# Substitutions in an antibody Fv directed at a Chloroflexota zinc-binding protein

## Starting design

The starting design was an antibody Fv modelled against a strand and the neighbouring helices of a zinc-binding protein from Chloroflexota. None of the binders was made or assayed, so all structures and binding effects are predictions.

Target sequence: MPGGDEISSRGGGEEAVSRKEDNKVLVIPCSGIGKAFGSVAREAMYMIVEELRPEETETVCLSLLTLGDEEAKDRVRSHPVITIDGCAQACAEENVKGVGGRSVANFRVVDTYREHRELKVKSVLHPGEAGRKLAHILARKVASQVDAVKAKEEMIDG

Starting design: VH: QVQLQQWGAGLLKPSETLSLTCAVYGGSISSSEWSWIRQPPGKGLEWIGEIYRKRRPNYNPSLKSRVTMSVDTSKNQFSLKVSSVTAADTAVYFCAREGYGGYEMDVWGKGTTVTVSS VL: QSVLTQPPSASGTPGQRVSISCSGSSSLLLNNHVWWYQQLPGTAPKLLIFNNDQRPSGVPDRFSGSKSGTSASLAISGLRSEDEADYYCAAFDYSVLQTVFGTGTKVTVL

Computed backbone of the complex, before any changes:
């Protein structure tokens, strides 16, 4: 579901506003190719965007950022971004920062794994049953962070 | 390059209302969140609150009952009021812009010294 | 009421490396970003590091930041006399929706 760059972000009003127009929080996982925890990060993102907070979140394909896609860059600059990284290189975090994106939190799969070491994630291609359980635990933690970020960003209307 | 200039009455009596204004130059007040921070003499920084456009401000809970922030978009200014001041409100007050990465203050005013006499 | 704890002071001689720690609770720091401010005597704070390790334009690369778990660190390499200042870490506390500043560290150049 990396179609966030096609959803109407609405420039063109009387004042050019760089802050968000649609109040979405972007959840961006690392690419994860060849990494078992990368698969967990992607699975967690899908659980958040499609199931846990489908109306409050979107994702942006990380490769669009690395290719310099202007709409993707505008999305990460105008919306709060939560990144999920499955490796020490922190590819999602570094790529969002590298294009001037608003990274407001970074979750590392290893931190959740350290709390749930019984879930042995071994496959680099698919998360497996253990990886999906770990992804679900991680997705719930990130969804709670989405709620907190939205509270900050919306400033509770008076 | 955004720059901030701030002003307001620097000497107050107890129970008066502190009123400070911060003008934004080189940028639009509607494009960022804006904050007030204070620093009592010889002490650390205390966040007072933040505001985005004309939305309801977000205030430090310990000060919330006495603090009002507002934005004047036509003048490109934002302001702080603190009611019922005491000697504990004596501090240097700074305005600031929140910038990249979310919520960091990346541009600061030069500060206004406010003294509440006894 | 969240607290970011820093050592009250640190010192070094010119050319040395000085590091300042900043620690807080898991709810404040584990997944959230840390900023650092430099406050020269008699001046407003200046943003020195944001998002844990990024430098704004104009900040020399001898200033570096890092974060691991619930601890963050500012390092000043090649210490100079003009680095004598107060340094504050900061983070946003989502549980009470406020910015928290660290307790502050006075750096003295000997």
């Amino acid at each position: 579901m990396p179609g966030g760059d096609e959803i109407s972000s609405r420039g063109g009003g009387e004042e050019a506003v760089s802050r968000k127009e649609d109040n979405k929080v972007l959840v961006i996982p690392c690419s994860g190719i060849g990494k078992a925890f990368g698969s967990v990060a992607r699975e967690a993102m899908y659980m958040i965007v499609e199931e846990l907070r489908p109306e409050e979140t979107e994702t942006v394909c990380l490769s669009l950022l690395t290719l310099g896609d202007e709409e993707a860059k505008d999305r990460v600059r105008s919306h709060p971004v939560i990144t999920i990284d499955g490796c020490a290189q922190a590819c999602a975090e570094e790529n969002v920062k590298g294009v001037g994106g608003r990274s407001v939190a970074n979750f590392r799969v290893v931190d959740t794994y350290r709390e749930h070491r019984e879930l042995k994630v071994k496959s680099v291609l698919h998360p497996g049953e253990a990886g999906r359980k770990l992804a679900h635990i991680l997705a719930r933690k990130v969804a709670s962070q989405v709620d907190a970020v939205k509270a900050k960003e919306e400033m509770i209307d008076g | 390059q955004v720059q901030l200039q701030q002003w307001g009455a620097g000497l107050l009596k107890p129970s008066e209302t502190l009123s400070l204004t911060c003008a934004v130059y080189g940028g639009s007040i509607s494009s960022s969140e804006w904050s007030w921070i204070r620093q009592p003499p010889g002490k650390g920084l205390e966040w007072i609150g933040e505001i985005y456009r004309k939305r309801r401000p977000n205030y430090n809970p310990s000060l919330k009952s006495r603090v009002t922030m507002s934005v004047d978009t036509s003048k490109n200014q934002f302001s702080l009021k603190v009611s019922s001041v005491t000697a504990a409100d004596t501090a240097v007050y700074f305005c600031a812009r929140e910038g990249y990465g979310g919520y960091e203050m990346d541009v600061w005013g030069k500060g206004t010294t406010v003294t509440v006499s006894s | 009421q969240s607290v970011l704890t820093q050592p009250p002071s640190a010192s070094g001689t010119p050319g040395q490396r000085v590091s300042i720690s900043c620690s807080g609770s898991s709810s404040l720091l584990l997944n959230n970003h840390v900023w650092w401010y430099q406050q020269l005597p008699g001046t407003a704070p200046k943003l020195l590091i944001f998002n844990n390790d990024q430098r704004p334009s104009g900040v020399p690369d001898r200033f570096s930041g890092s974060k691991s778990g619930t601890s963050a660190s500012l390092a000043i390499s090649g210490l100079r006399s003009e680095d004598e200042a107060d340094y504050y870490c900061a983070a946003f506390d989502y549980s009470v929706l406020q910015t928290v500043f660290g307790t502050g560290t006075k750096v003295t150049v000997l």

Numbering is sequential along each chain. Binder residues are marked VH or VL, and unmarked residues belong to the target.

The interface centred on Lys152 in the target's C-terminal helix. This lysine formed salt bridges with VH Glu33, VH Glu50 and VH Glu98, and was flanked by VH Tyr103 and VL Phe92. VL Tyr94 and VL Leu97 covered small nonpolar residues on the same helix, while VL Asn31 made a backbone-to-backbone hydrogen bond with Asn106 in the strand. Each mutant was built on, and compared with, the baseline, meaning the best design up to that point.

## VL p.Asn31Leu/p.Phe92Glu

With VL p.Asn31Leu/p.Phe92Glu swapped in, the Fv ended up a far weaker predicted binder. No reliable pose emerged. The replaced asparagine had rested on Phe107 and the phenylalanine on Lys152. Glutamate could in principle pair with that lysine but lacks the ring's packing surface. The effects of the two substitutions could not be separated.

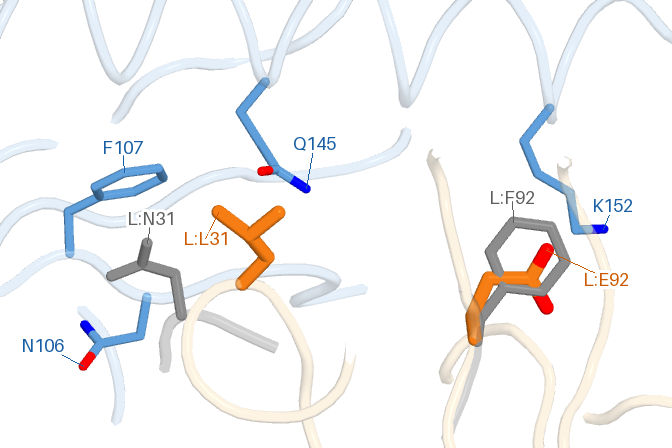
VL p.Asn31Leu/p.Phe92Glu is overlaid on the earlier pose, with old side chains gray, new ones orange, and target Asn106, Phe107, Gln145 and Lys152 blue. These views use one predicted model apiece and draw its polar contacts as dashes; the text goes by what most predictions agree on, which may be fewer bonds.

## VH p.Gly102Ser

Given VH p.Gly102Ser, the Fv was expected to bind the target far worse. This CDR-H3 glycine had no stable target contact, yet the mutant could not be placed with confidence. Glycine permits unusual backbone angles, so loop shape may have mattered in this background, but the contacts offered no explanation.

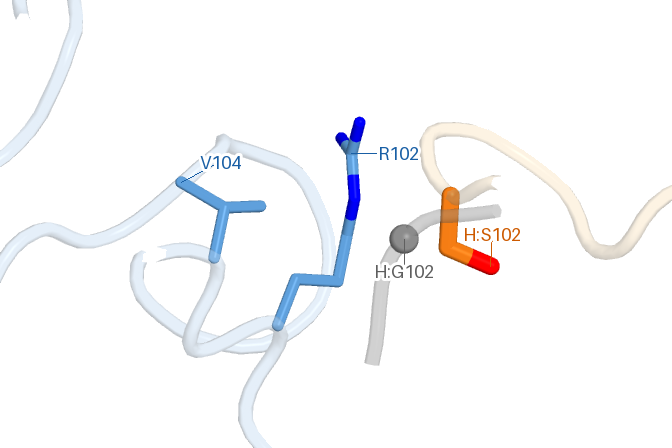
VH p.Gly102Ser is shown with target Arg102 and Val104.

## VL p.Phe92Tyr

The VL p.Phe92Tyr mutant was predicted to bind about as well as the baseline and was not retained. Tyrosine lay against Lys152 as phenylalanine had, suggesting that the ring mattered more than the added hydroxyl. The pose shifted, and VH Tyr100 gained a hydrogen bond to the Arg19 backbone without evident benefit.

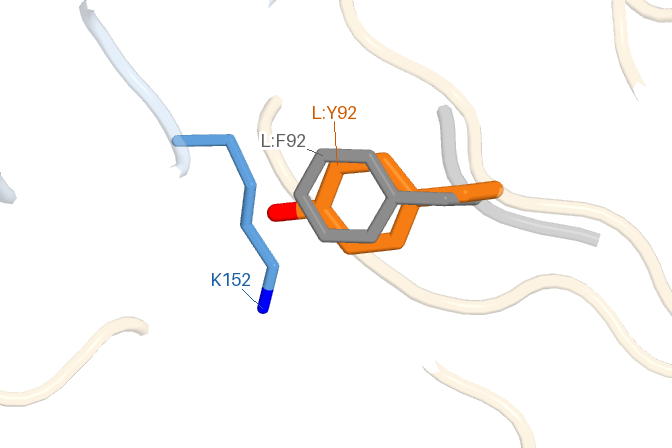
VL p.Phe92Tyr is shown with target Lys152.

## VL p.Asn31Asp

VL p.Asn31Asp was a large loss for predicted binding. The asparagine had bonded to the Asn106 backbone and leaned on Phe107, whereas the mutant had no dependable pose. Aspartate is nearly the same shape, so charge was the likelier cause: a carboxylate is costly to bury beside an aromatic ring and might also be repelled by nearby Asp111.

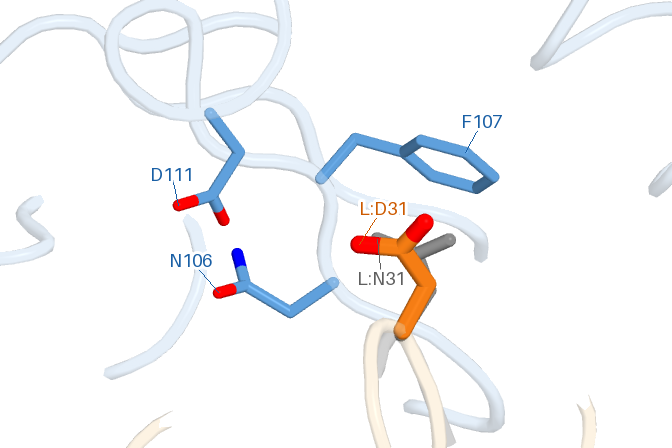
VL p.Asn31Asp is overlaid on the earlier pose beside target Asn106, Phe107 and Asp111.

## VL p.Tyr94Phe

Swapping in VL p.Tyr94Phe produced a far stronger predicted binder, which became the baseline. Both rings covered Ala148 and Val149. Those side chains offer a hydroxyl no partner, so the less polar ring probably suited the patch better. The pose also shifted, bringing VH Arg55 into a hydrogen bond with the Glu154 backbone, which may have contributed.

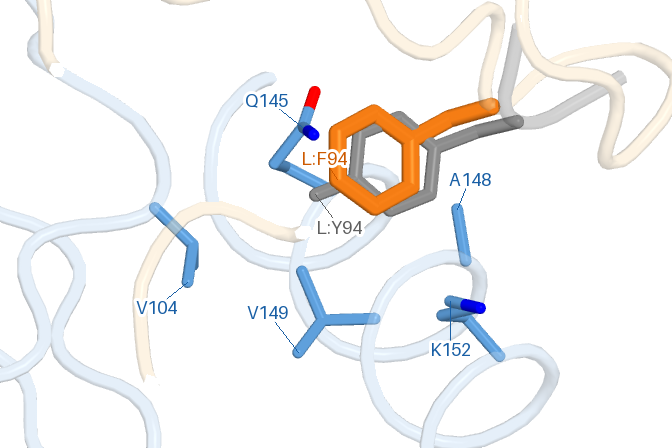
VL p.Tyr94Phe is shown with target Val104, Gln145, Ala148, Val149 and Lys152.

## VH p.Gly101Asp

Once given VH p.Gly101Asp, the Fv was expected to bind far worse. The glycine had grazed Arg102 and Val104, while aspartate only brushed Arg102 and formed no salt bridge. An uncompensated charge at the interface may have been the cost. In the shifted pose, VL Asn32 regained a hydrogen bond to Gln145 that the starting design had also made.

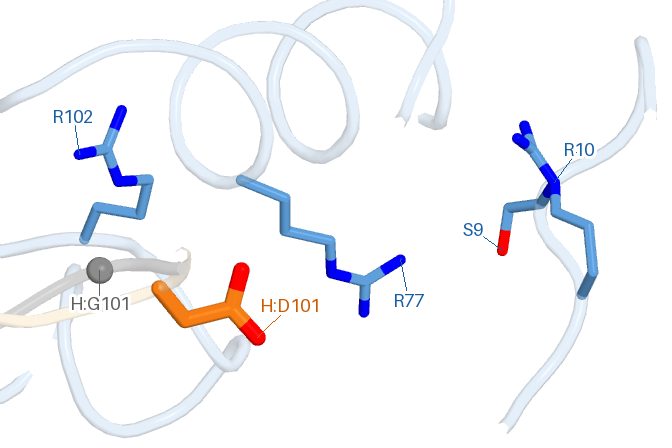
VH p.Gly101Asp is shown with target Ser9, Arg10, Arg77 and Arg102.

## VL p.Leu97Gln

The VL p.Leu97Gln mutant bound about equally well in the prediction, leaving the baseline unchanged. Leucine had rested on Ala151. Glutamine instead hydrogen-bonded to the Ala148 backbone and lay against Lys152, and the bond from VL Asn32 to Gln145 reappeared. Polar contacts seemed to compensate for the lost nonpolar one.

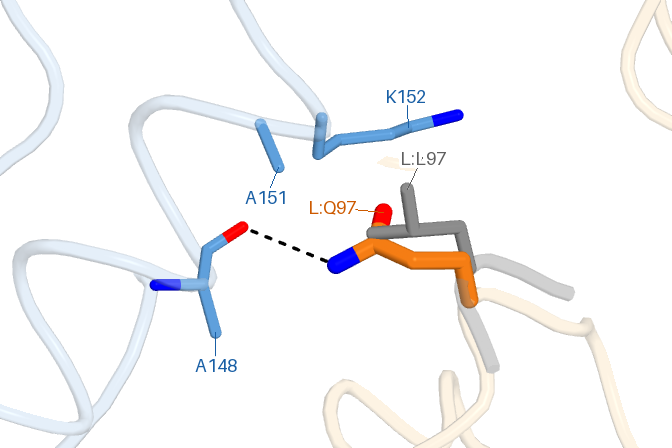
VL p.Leu97Gln is shown with target Ala148, Ala151 and Lys152.

## VH p.Gly99Thr/p.Tyr103Phe

VH p.Gly99Thr/p.Tyr103Phe was a large loss for computed binding. The tyrosine had contacted Val104 and Lys152 and hydrogen-bonded to Glu153. The mutant adopted a different pose, with phenylalanine against Val110 and Tyr113. Threonine skimmed Ala88 and Arg114, whereas glycine had made no lasting contact. Loss of the hydroxyl, a branched residue in the loop, or both could have displaced the Fv.

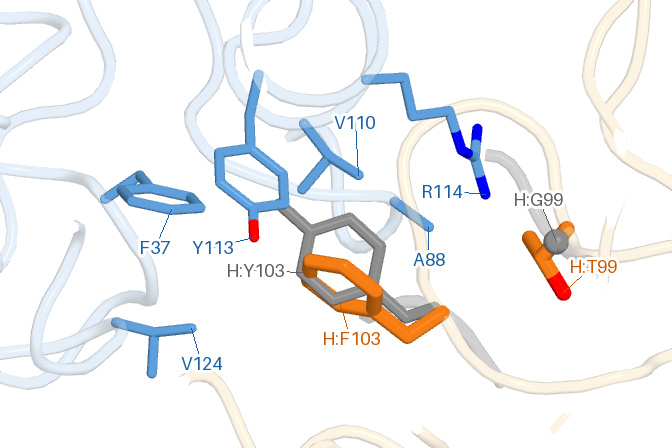
VH p.Gly99Thr/p.Tyr103Phe is shown with the old binder overlaid on the new pose, near target Ala88, Val110, Tyr113 and Arg114.

## VL p.Phe92Arg/p.Phe94Met

With VL p.Phe92Arg/p.Phe94Met swapped in, the Fv ended up a far weaker predicted binder. It had no trustworthy pose. The pair removed the rings that had covered Lys152, Ala148 and Val149. Arginine may have repelled the lysine, and flexible methionine may have fitted the helix less well, but neither was examined alone.

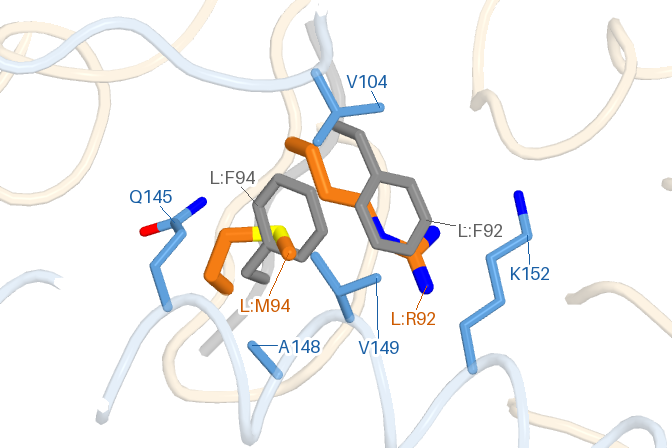
VL p.Phe92Arg/p.Phe94Met is shown with target Val104, Gln145, Ala148, Val149 and Lys152.

## VH p.Gly101Leu

Given VH p.Gly101Leu, the Fv was expected to bind much as before, and the baseline was kept. The pose shifted, and glycine's glancing contacts with Arg102 and Val104 gave way to similarly light ones along target Gly100 to Ser103. This tolerance of leucine suggested that aspartate's penalty at the same position arose from charge more than size.

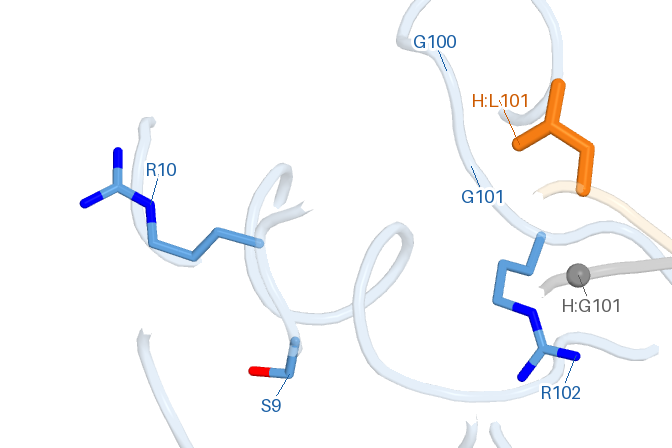
VH p.Gly101Leu is shown with target Ser9, Arg10, Gly100, Gly101 and Arg102.

## VH p.Asp106Leu

The VH p.Asp106Leu mutant was predicted to bind worse. Neither residue engaged the target consistently, and the shifted pose even restored the hydrogen bond from VL Asn32 to Gln145, so the contacts did not account for the decline. The aspartate may have supported the base of CDR-H3.

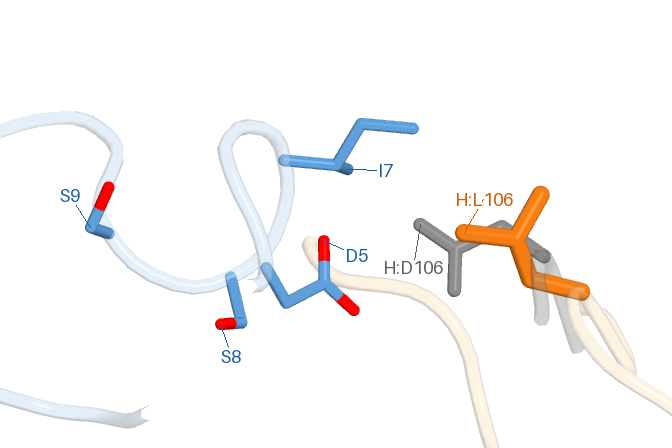
VH p.Asp106Leu is shown with target Asp5, Ile7, Ser8 and Ser9.

## VH p.Glu50Gln

VH p.Glu50Gln was roughly neutral for predicted binding and was not carried forward. The salt bridge to Lys152 became a hydrogen bond, and packing against Met155 persisted. With other binder glutamates around the lysine, a neutral acceptor apparently sufficed here.

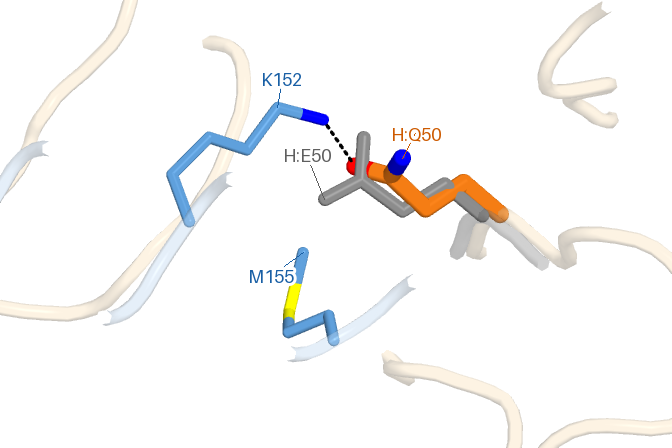
VH p.Glu50Gln is shown with target Lys152 and Met155.

## VL p.Asn32Thr

Swapping in VL p.Asn32Thr gave a stronger predicted binder, which became the baseline. In the preceding baseline, asparagine had only grazed Ala105 and Gln145, and threonine touched Val104 just as lightly. The pose shifted, and VH Arg55 lost its bond to the Glu154 backbone. These contacts left the gain unexplained, although threonine's methyl group might suit the nearby valine.

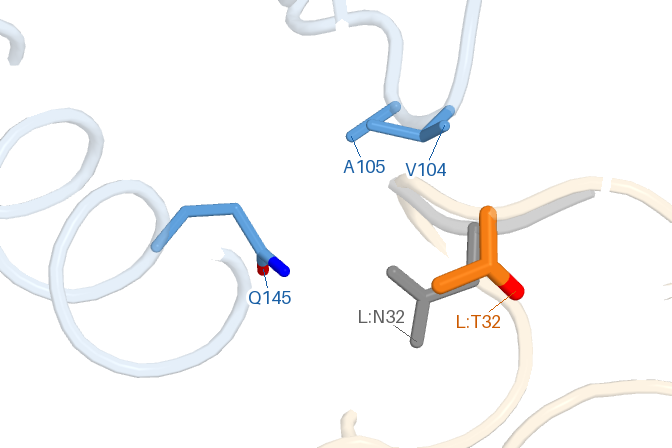
VL p.Asn32Thr is shown with target Val104, Ala105 and Gln145.

## VL p.Asn31Ile/p.Leu97Asn

When given VL p.Asn31Ile/p.Leu97Asn, the Fv was expected to bind far worse. Isoleucine kept the backbone bond to Asn106 and the contact with Phe107, and also reached Gln145. The new asparagine scarcely met Lys152, whereas leucine had covered both it and Ala151. As the pose shifted, VL His33 gained a hydrogen bond to Ser103 and VH Gly101 lost its backbone bond to Arg102. Reduced helix packing or a poorer fit at the strand could have been responsible.

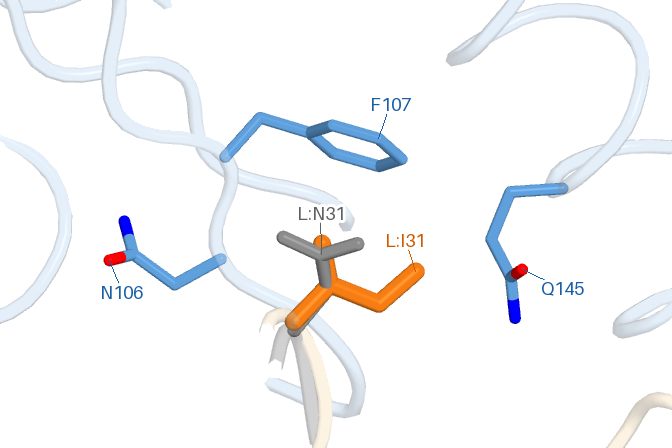
VL p.Asn31Ile is shown with target Asn106, Phe107 and Gln145.

## VH p.Pro57Thr/p.Gly102Ser

The VH p.Pro57Thr/p.Gly102Ser mutant was predicted to bind better and became the baseline. Neither original residue had a stable target contact, nor did serine, while threonine just reached Met155. In the shifted pose, VH Tyr52 hydrogen-bonded to Lys152 and settled against it and Met155. VH Glu33 lost its salt bridge to Lys152, and VL Phe94 lost contact with Gln145.

Replacing proline may have let CDR-H2 rearrange. However, that substitution was never examined alone, and the serine's earlier poor result came on a different baseline, so neither could be given the credit.

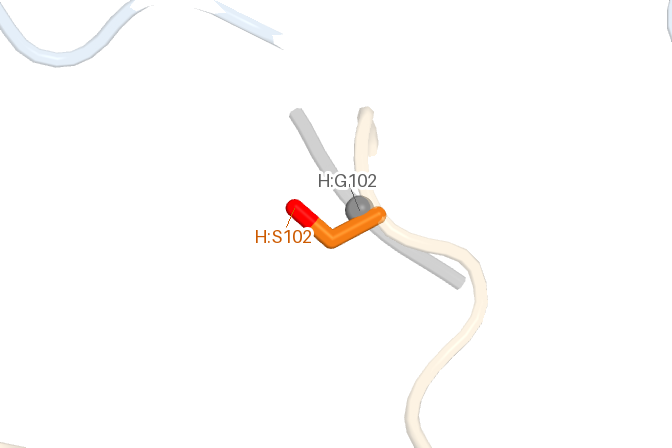
VH p.Gly102Ser is shown with no target residue close enough to be drawn.

## Final design

The best design carried VH p.Pro57Thr/p.Gly102Ser and VL p.Asn32Thr/p.Tyr94Phe. It was predicted to bind far better than the starting design, and its interface was modelled with confidence.

Final design: VH: QVQLQQWGAGLLKPSETLSLTCAVYGGSISSSEWSWIRQPPGKGLEWIGEIYRKRRTNYNPSLKSRVTMSVDTSKNQFSLKVSSVTAADTAVYFCAREGYGSYEMDVWGKGTTVTVSS VL: QSVLTQPPSASGTPGQRVSISCSGSSSLLLNTHVWWYQQLPGTAPKLLIFNNDQRPSGVPDRFSGSKSGTSASLAISGLRSEDEADYYCAAFDFSVLQTVFGTGTKVTVL

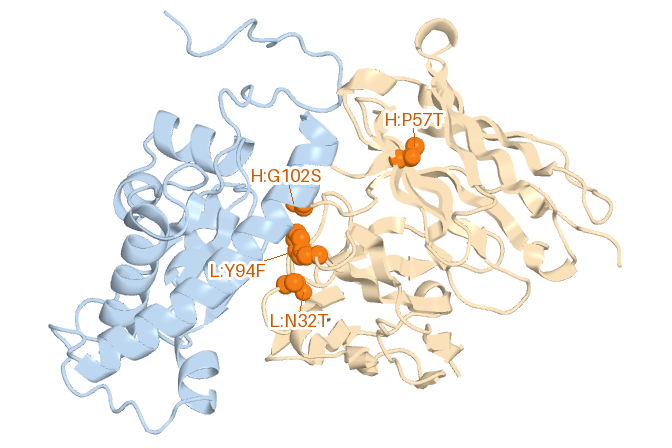
The final complex is shown with the target pale blue, the binder pale orange, and side chains that differ from the start as orange spheres.

## What the predictions favored

Along the C-terminal helix, the predictions favored surrounding Lys152 with acidic and aromatic side chains. VH Glu50 and VH Glu98 supplied the charge, while VH Tyr52, VH Tyr103 and VL Phe92 supplied the rings. The clearest gain came from phenylalanine in place of tyrosine at VL 94, over Ala148 and Val149. Tyrosine was tolerated at VL 92, as was glutamine at VH 50 or VL 97.

At the strand, they favored neutral VL Asn31 against Asn106 and Phe107, followed by threonine at VL 32. VH 101 accepted glycine or leucine, whereas serine at VH 102 was favored only alongside VH Thr57 in the later background.

The substitutions to avoid were aspartate at VL 31 or VH 101, and leucine in place of VH Asp106. Paired substitutions argued, less conclusively, against a charge at VL 92, an aliphatic residue at VL 31, and altering VH Gly99 together with VH Tyr103.